The target was a response regulatory domain-containing protein from Candidatus Dojkabacteria.

Target sequence: MDKPVIIQFDGDENYHTVVDLICFNMDLEVSRHANSIKSARRIFADIEDGKLKPTIAIVASFLERDHRDGSIVAKKLREIAPDIKIIGYTVIEDEDWYDELAVKSNRNPEKTVIDVLARLTRHSFKSSNVPV

Starting minibinder sequence: MEDDEEEREEERAIRKALEARAREHIKRLRKLLRSKKMSDEDKAAARYHIGTLKRLITSDIDNNAFDIILRLMEQIIERFEEKAKEND

Backbone model:
Amino acid sequence: MDKPVIIQFDGDENYHTVVDLICFNMDLEVSRHANSIKSARRIFADIEDGKLKPTIAIVASFLERDHRDGSIVAKKLREIAPDIKIIGYTVIEDEDWYDELAVKSNRNPEKTVIDVLARLTRHSFKSSNVPV
Amino acid sequence: MEDDEEEREEERAIRKALEARAREHIKRLRKLLRSKKMSDEDKAAARYHIGTLKRLITSDIDNNAFDIILRLMEQIIERFEEKAKEND
């Protein structure tokens, strides 16, 4: 399996921490984070320059103040990294800008992104005990 | 009115419990930093997580996000603790 290169776009830096901890438990790493359009543009420039070759993007609907930020980020990513897998990490369902939905629920938002990452990367979440 | 104040007091109580859990996580991580069974790489990760927990305690993070982070951090700490035990 090719080594995944994961980037994240989310206006809420607490969810940068959440995804970082998830990835740590899965022996994965988030290579870049963006919490604004300006920081997202820096990531886009590095992709265009060949300095960064992401395979997975975790994208929230909101980056600065508009719930459409996620679709704008996804559109740009598809232009500059056409093979990228886009995980929508959001409460907004039934949209076409993401390949996979990880619902950002109030109860267990970490579980949905764990499940999607496990499917895409074939890495498993290493927990001490998960009853069947 | 009274319900609103009672709800705000409940939220503050939940926050204090979350902060106590975070401080307990920090205590466990500091104990691991003193372990001779932990690699330099694992110790660097432990220090990073201590820093994260300290920042969260003083931040305006909502209680739900705080709880999620503490649950994920618990899994990391337990794995480190198992490593520290199994080398003898």
């Amino acid at each position: 399996m090719d080594k995944p290169v994961i980037i994240q776009f989310d206006g809420d830096e607490n969810y940068h921490t959440v995804v970082d901890l998830i990835c740590f438990n899965m022996d994965l790493e988030v290579s870049r984070h963006a919490n604004s359009i300006k920081s997202a543009r820096r990531i886009f420039a590095d992709i265009e320059d060949g300095k960064l070759k992401p395979t997975i993007a975790i994208v929230a609907s909101f980056l600065e103040r508009d719930h459409r930020d996620g679709s704008i980020v996804a559109k740009k990513l598809r232009e500059i990294a056409p093979d990228i897998k886009i995980i929508g990490y959001t409460v907004i369902e039934d949209e076409d800008w993401y390949d996979e939905l990880a619902v950002k629920s109030n109860r267990n938002p970490e579980k949905t992104v764990i499940d999607v990452l496990a499917r895409l990367t074939r890495h498993s979440f290493k927990s001490s005990n998960v009853p069947v | 009115m009274e319900d609103d104040e009672e709800e705000r007091e409940e939220e503050r109580a939940i926050r204090k419990a979350l902060e106590a859990r975070a401080r307990e996580h920090i205590k466990r991580l500091r104990k691991l930093l003193r372990s001779k069974k932990m690699s330099d790489e694992d110790k660097a990760a432990a220090r990073y997580h201590i820093g994260t927990l300290k920042r969260l305690i003083t931040s305006d993070i909502d209680n739900n996000a705080f709880d999620i982070i503490l649950r994920l951090m618990e899994q990391i700490i337990e794995r480190f603790e198992e490593k520290a035990k199994e080398n003898d």

All structures and binding effects described here were computed, and none was measured.

The first candidate, L72M, ranked far worse than the starting design. In helix 3 of the binder, Leu72 had sat among the target's Val18, Leu21, Ile22, Glu110 and Phe125, a largely hydrophobic pocket. With methionine, no reliable bound arrangement was found. Methionine is also nonpolar, but it is longer, unbranched and more flexible, so the pocket may have depended on leucine's shape.

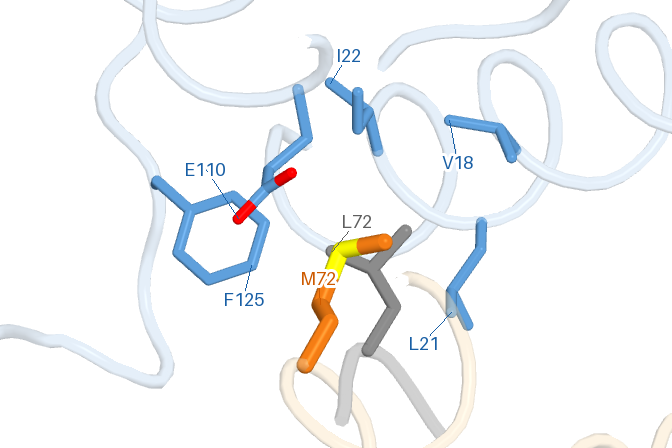
L72M beside the target's Val18, Leu21, Ile22, Glu110 and Phe125, with the old side chain gray, the new one orange and target residues blue. Throughout, dashed lines are the polar contacts of just the one model drawn; the text follows the consensus of the predictions, so the two can differ.

With I69F and L72F together, predicted binding was much weaker. The binder's Ile69, a turn before Leu72, had rested against the target's Thr17, Val18 and Leu21. This candidate could not be placed on the target with confidence either. Two rigid rings may have crowded a surface suited to aliphatic side chains, though their separate effects were unknown.

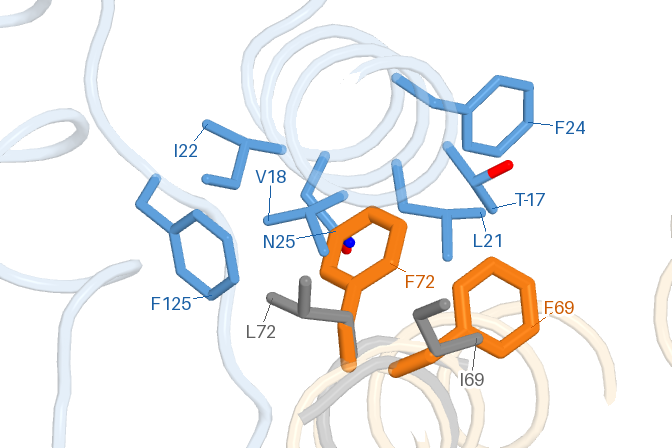
I69F and L72F laid onto the earlier design's pose, near the target's Thr17, Val18, Leu21, Ile22 and Phe125.

Pairing I68Y with Q75T was predicted to be strongly deleterious. Both positions lay in helix 3, where Ile68 had touched the target's Val18, Pro109 and Glu110, and Gln75 had met Phe125 and Ser127 while hydrogen-bonding to the backbone of Ser128. The modelled complex was too uncertain to yield new contacts. Tyrosine's bulk or threonine's shorter reach could have been responsible.

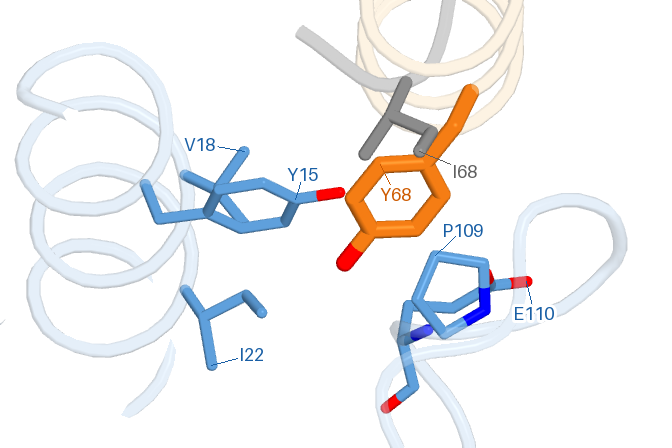
I68Y with the target's Tyr15, Val18, Pro109 and Glu110.

I68A ranked better and became the baseline. Of isoleucine's target partners, alanine kept only Pro109. Nearby, however, the binder's Asn64 now reached the target's Asn106 and its Ala65 reached Tyr15, while its Ile76 lost touch with Leu21. Removing bulk may have let the start of helix 3 settle closer to the target.

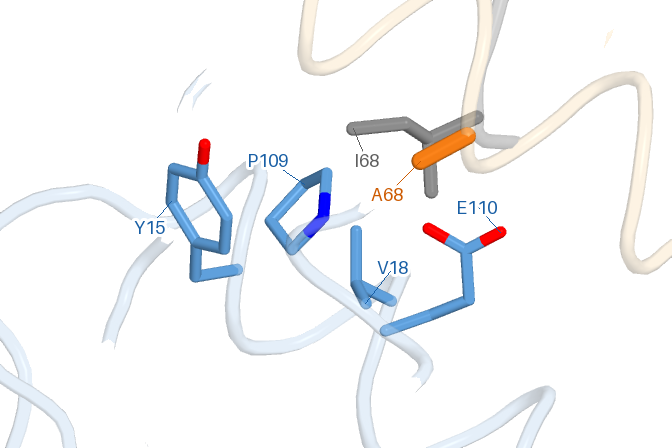
I68A with the target's Tyr15, Val18, Pro109 and Glu110.

Predicted affinity was higher again with N64V and R79L, and both were carried forward. Early in helix 3, Asn64 had lain against the target's Asn106 and hydrogen-bonded to its backbone. Valine gave up that bond but touched both Asn106 and Pro109. Further along, Arg79 had hydrogen-bonded to the target's Asn25 and the backbone of Lys126, whereas leucine simply packed against Lys126 and Ser128. The binder's Ile76 regained Leu21, and its Gln75 lost a hydrogen bond to Ser127. Nonpolar packing may have been worth more than hydrogen bonds that compete with water, but neither substitution could be credited alone.

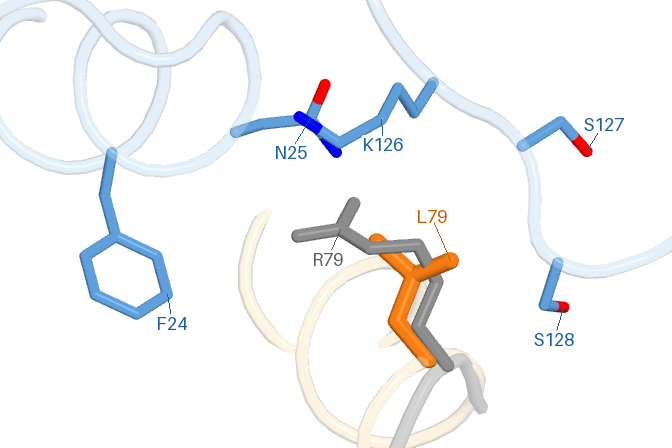
R79L with the target's Asn25, Lys126, Ser127 and Ser128.

The candidate carrying Q75E and L79E was expected to be a much weaker binder than the baseline. Gln75 had lain against the target's Phe125, but glutamate only grazed Ser127 and Asn129. At position 79, glutamate exchanged leucine's contacts with Lys126 and Ser128 for Ser127. The binder's Ile76 also came away from Leu21, and its Phe80 from Phe24. Carboxylates are costly to remove from water, and one or both may have loosened this end of the helix.

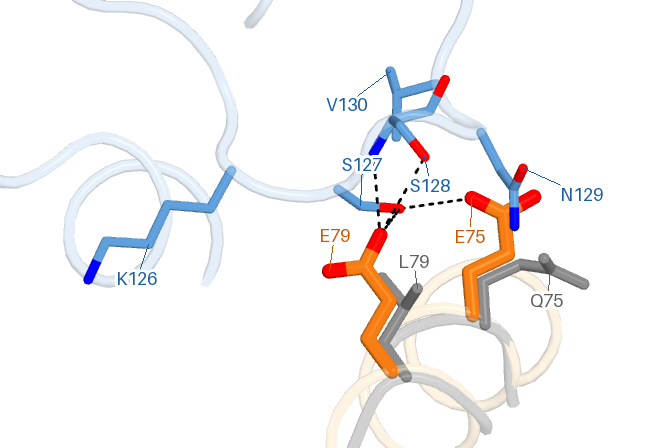
Q75E and L79E, with the old binder laid onto the new pose, near the target's Lys126, Ser127, Ser128 and Asn129.

I61L with I69M ranked far worse. In the loop before helix 3, leucine kept Ile61's contact with the target's Asn14 and added Tyr15. Methionine at 69 held on to Val18 and reached Glu110, but left Thr17 and Leu21. The binder shifted, bringing its Tyr48 against the target's Leu21 and Phe24 and into a hydrogen bond with the Asp20 backbone. Its Val64 and Ala65 parted from Pro109 and Tyr15, respectively. Losing isoleucine's fit at 69 was a plausible cause, although it was not isolated.

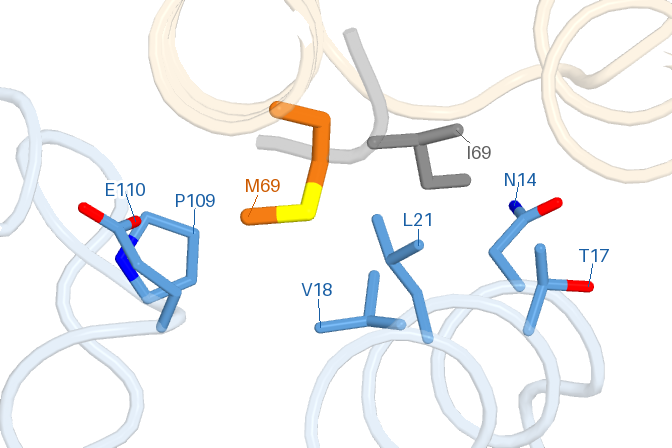
I69M with the target's Thr17, Val18, Leu21 and Glu110.

The substitution T52V was predicted to be neutral and was not kept. In helix 2, threonine had only brushed the target's Thr17, while the similarly sized but nonpolar valine packed against Leu21. The binder shifted here too, with the same gains at Tyr48 and losses at Val64 and Ala65. That exchange of contacts was therefore unlikely to explain the previous candidate's drop by itself.

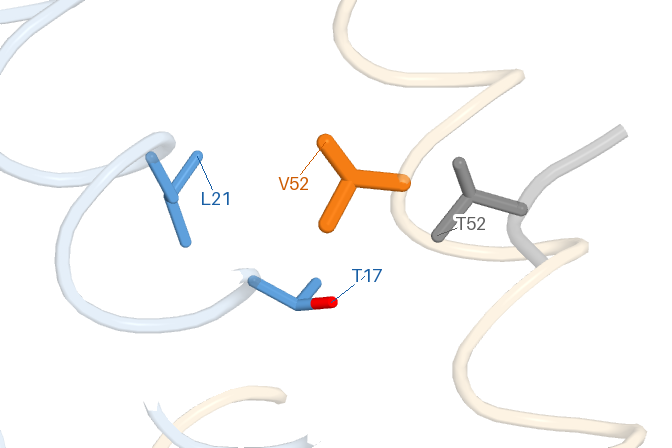
T52V with the target's Thr17 and Leu21.

Predicted binding was much weaker for A65I combined with I69M. Isoleucine at 65 added the target's Pro109 to alanine's contact with Tyr15, while Met69 retained Val18 and Leu21 but lost Thr17. The binder moved, gaining contacts with the target's Asn14, Phe24 and Asn25, but its Leu72 left Val18 and its Val64 left Pro109. Both candidates containing Met69 had lost Thr17 and fared badly, which suggested a preference for isoleucine, though the added bulk at 65 may also have mattered.

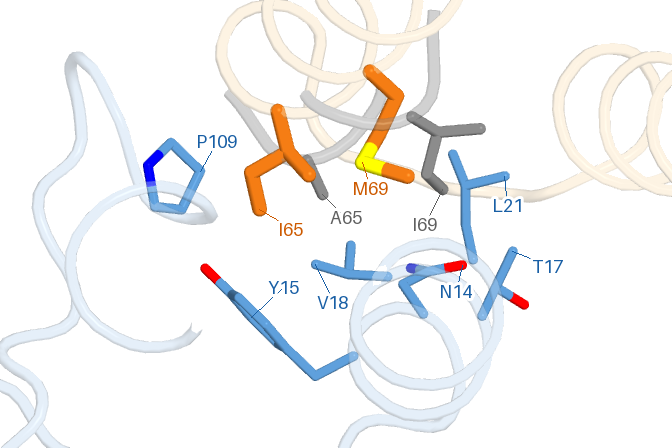
A65I and I69M with the target's Tyr15, Thr17, Val18, Leu21 and Pro109.

H49D and A65L together gave a far lower predicted affinity. His49, in helix 2, had skimmed the target's Leu21 and Phe24, and aspartate made similarly faint contact with these and Asn25. Leucine at 65 extended beyond Tyr15 to Val18 and Pro109. The binder's Gln75 regained its hydrogen bond to Ser127, but its Phe80 lost Phe24. A negative charge beside the target's hydrophobic side chains may have been costly.

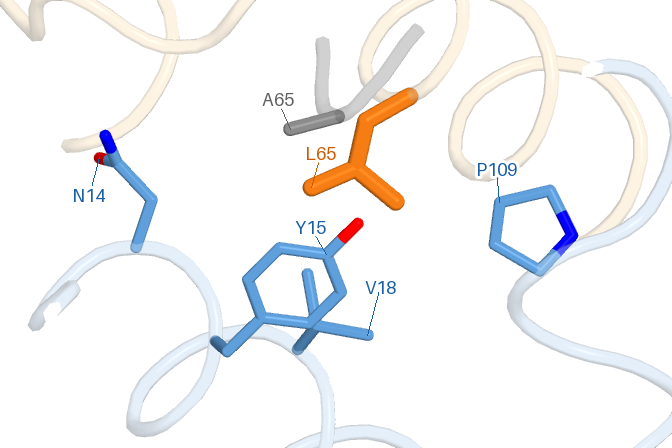
A65L with the target's Asn14, Tyr15, Val18 and Pro109.

The pair I76T and L79V ranked worse. Ile76, in helix 3, had bridged the target's Leu21 and Phe24. Threonine kept Phe24 and hydrogen-bonded to Asn25, but no longer met Leu21. Valine at 79 lost Lys126 and Ser128 and scarcely reached Asn25, and the binder's Ala45 separated from Phe24. The new hydrogen bond apparently did not repay the packing lost with two shorter side chains.

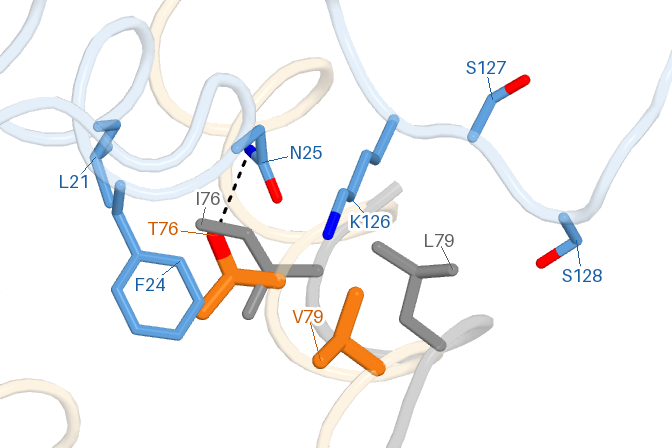
I76T and L79V with the target's Leu21, Phe24, Asn25, Lys126 and Ser128.

On its own, A65L left predicted binding about the same, and the baseline stood. Leucine touched the target's Asn14 and Val18 as well as Tyr15. The binder's Asp62 also moved away from the like-charged Asp12 of the target, yet no net benefit followed. Since leucine was tolerated here, the earlier drop pointed to H49D, either alone or in that combination.

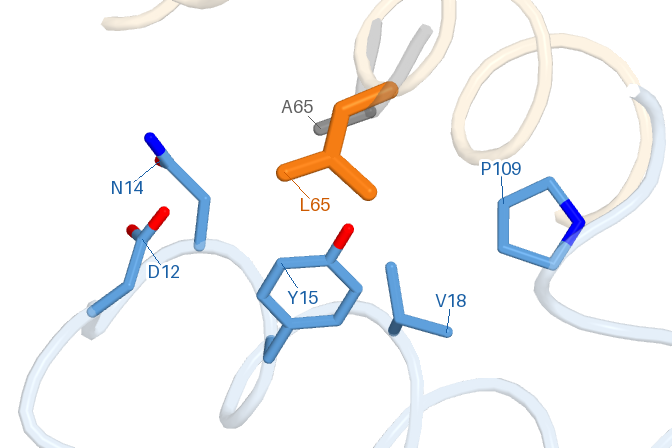
A65L with the target's Asp12, Asn14, Tyr15 and Val18.

The candidate with L18N and Y48V was expected to be a stronger binder, and it became the baseline. Neither the binder's position 18, in helix 1, nor its position 48, in helix 2, made steady contact with the target before or after. The contacts did not explain the gain, which could not be assigned to either substitution.

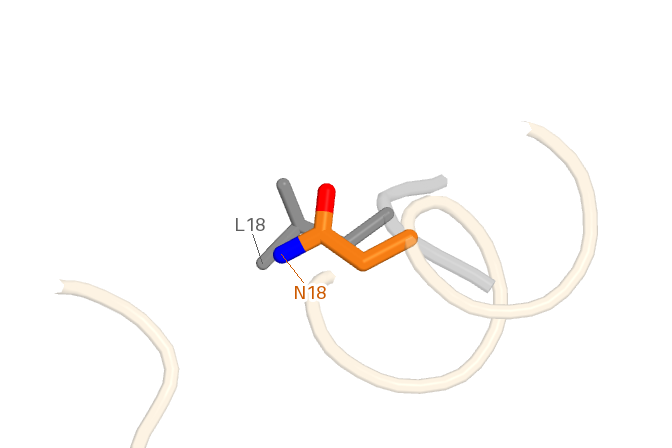
L18N in the binder, with no target residue close enough to be drawn.

A45D plus A46I ranked about level with the new baseline and was not adopted. In helix 2, aspartate lay against the target's Phe24 as alanine had, and position 46 had no lasting target contact with either side chain. The binder's Glu78 gained packing against Ser128. Position 45 may have been exposed enough for a carboxylate to stay in water.

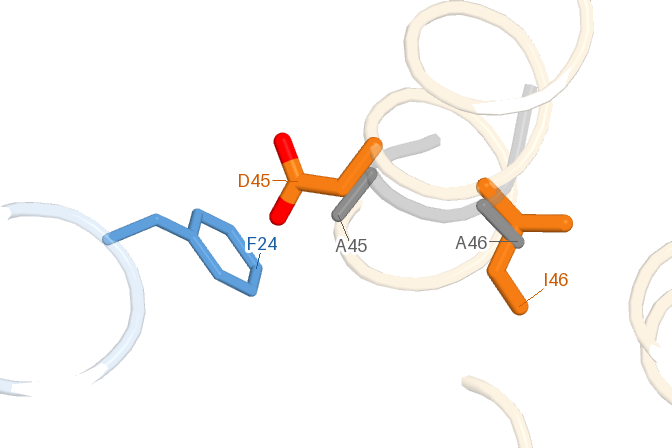
A45D and A46I with the target's Phe24.

L72M, now made on the current baseline, was predicted to be strongly deleterious. This time methionine was modelled against the same target residues as leucine: Val18, Leu21, Ile22, Glu110 and Phe125. The binder's Ile76 lost Leu21, but that had also happened with the favorable I68A. The contacts therefore explained little, and the cost more likely lay in how closely a flexible, unbranched chain could fit the pocket.

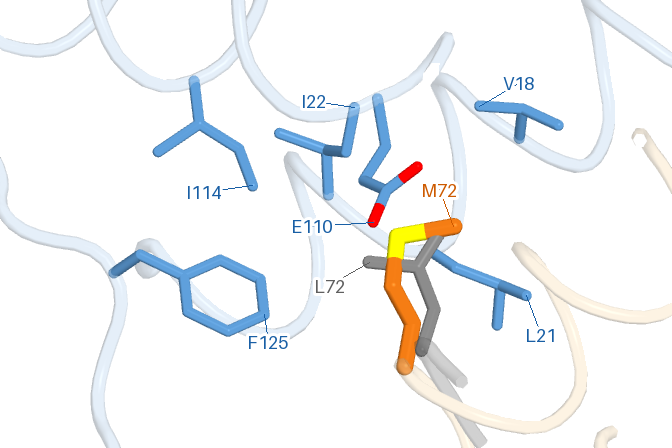
L72M with the target's Val18, Leu21, Ile22, Glu110 and Phe125.

Combining A45D with T52V made predicted binding much weaker. Asp45 stayed on the target's Phe24 and formed a salt bridge with Lys126, while Val52, like threonine, only grazed Thr17. The binder's Val48 gained Phe24, and its His49 and Ile76 reached Asn25. Along helix 3, however, Leu72 lost the target's Val18, Gln75 lost Phe125 and Ile76 lost Leu21. Each substitution had appeared in a neutral candidate, so on this baseline they may have jointly favored helix 2 contacts at the expense of the central packing.

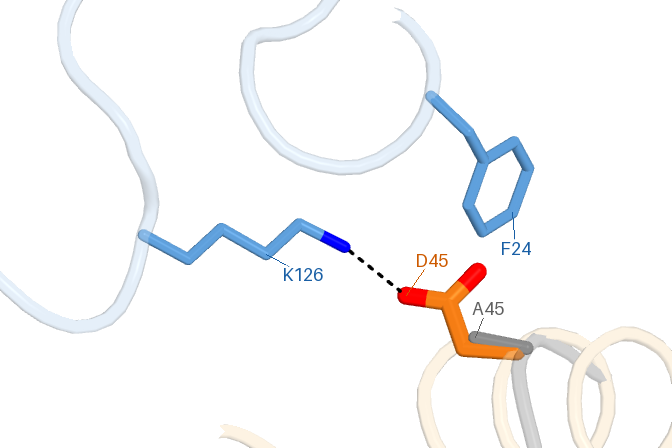
A45D, with the old binder laid onto the new pose, beside the target's Phe24 and Lys126.

With A45D and Q75S, predicted affinity was essentially unchanged, and neither was kept. Asp45 again preserved the contact with the target's Phe24. Serine at 75 still touched Phe125 but lacked the hydrogen bond that glutamine made to Ser127 in this baseline. That bond seemed dispensable, at least in this pairing.

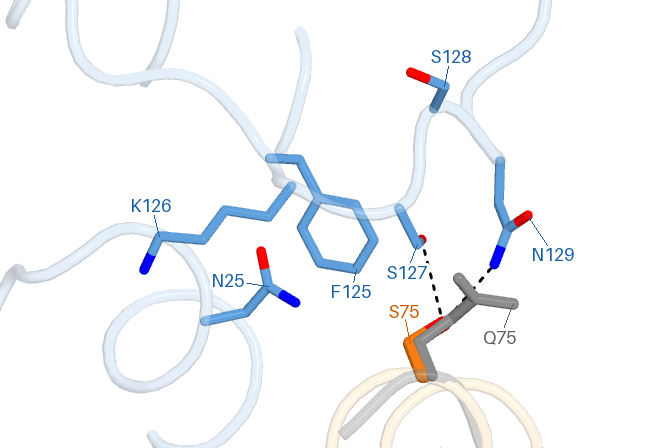
Q75S with the target's Phe125, Lys126, Ser127 and Ser128.

L72A ranked far worse, and no dependable bound structure emerged. A methyl group could hardly span the target's Val18, Leu21, Ile22, Glu110 and Phe125 as leucine had, and probably left the pocket unfilled. Together with the methionine results, this suggested that both size and shape mattered at position 72.

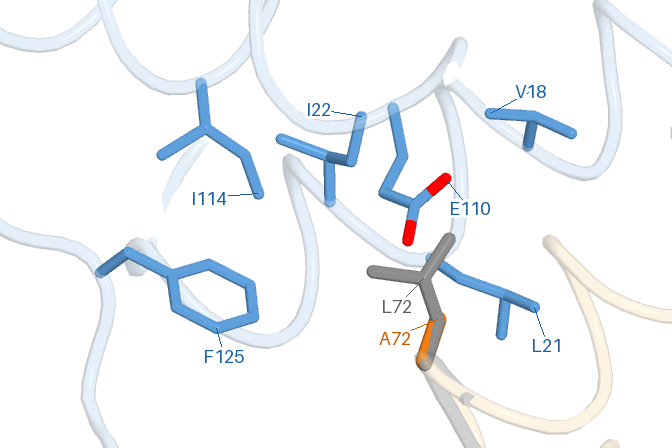
L72A laid onto the earlier design's pose, among the target's Val18, Leu21, Ile22, Glu110 and Phe125.

The best design overall carried L18N, Y48V, N64V, I68A and R79L. It ranked far better than the start, and its interface was predicted with confidence.

Final sequence: MEDDEEEREEERAIRKANEARAREHIKRLRKLLRSKKMSDEDKAAARVHIGTLKRLITSDIDNVAFDAILRLMEQIIELFEEKAKEND

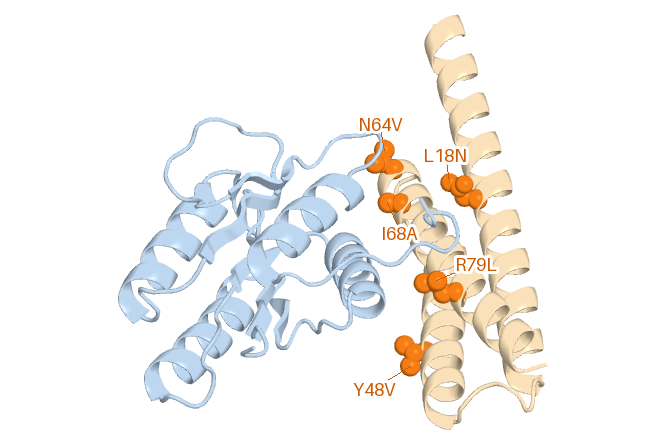
The whole final complex, with the target pale blue, the binder pale orange and the side chains that differ from the start as orange spheres.

For this target, the predictions favored a binder helix laid along the hydrophobic surface formed by Val18, Leu21, Ile22, Phe24 and Phe125. The clearest preference was for leucine at binder position 72. Around it, the best design kept Ile69 against the target's Thr17, Val18 and Leu21, Met73 against Leu21, Ile76 against Leu21 and Phe24, and Phe80 against Phe24. A small side chain was favored at 68, facing the target's Pro109. Nonpolar Val64 and Leu79, facing the target's loops, were favored as a pair.

Polar contacts lay along the edge. The binder's Arg71 formed a salt bridge with the target's Glu110 and hydrogen bonds with Asn108 and the Arg107 backbone, and its Glu78 hydrogen-bonded to Ser128, although neither position was varied. Position 65 tolerated alanine or leucine, and 75 accepted glutamine or, alongside Asp45, serine.

The predictions argued against methionine or alanine at 72. With less certainty, because the substitutions came in pairs, they also disfavored aromatic rings at 68, 69 and 72, methionine at 69, shorter side chains at 76 and 79, acidic residues at 49, 75 and 79, and Asp45 together with Val52. Added contacts at the margins did not raise predicted affinity when they came at the expense of the hydrophobic center.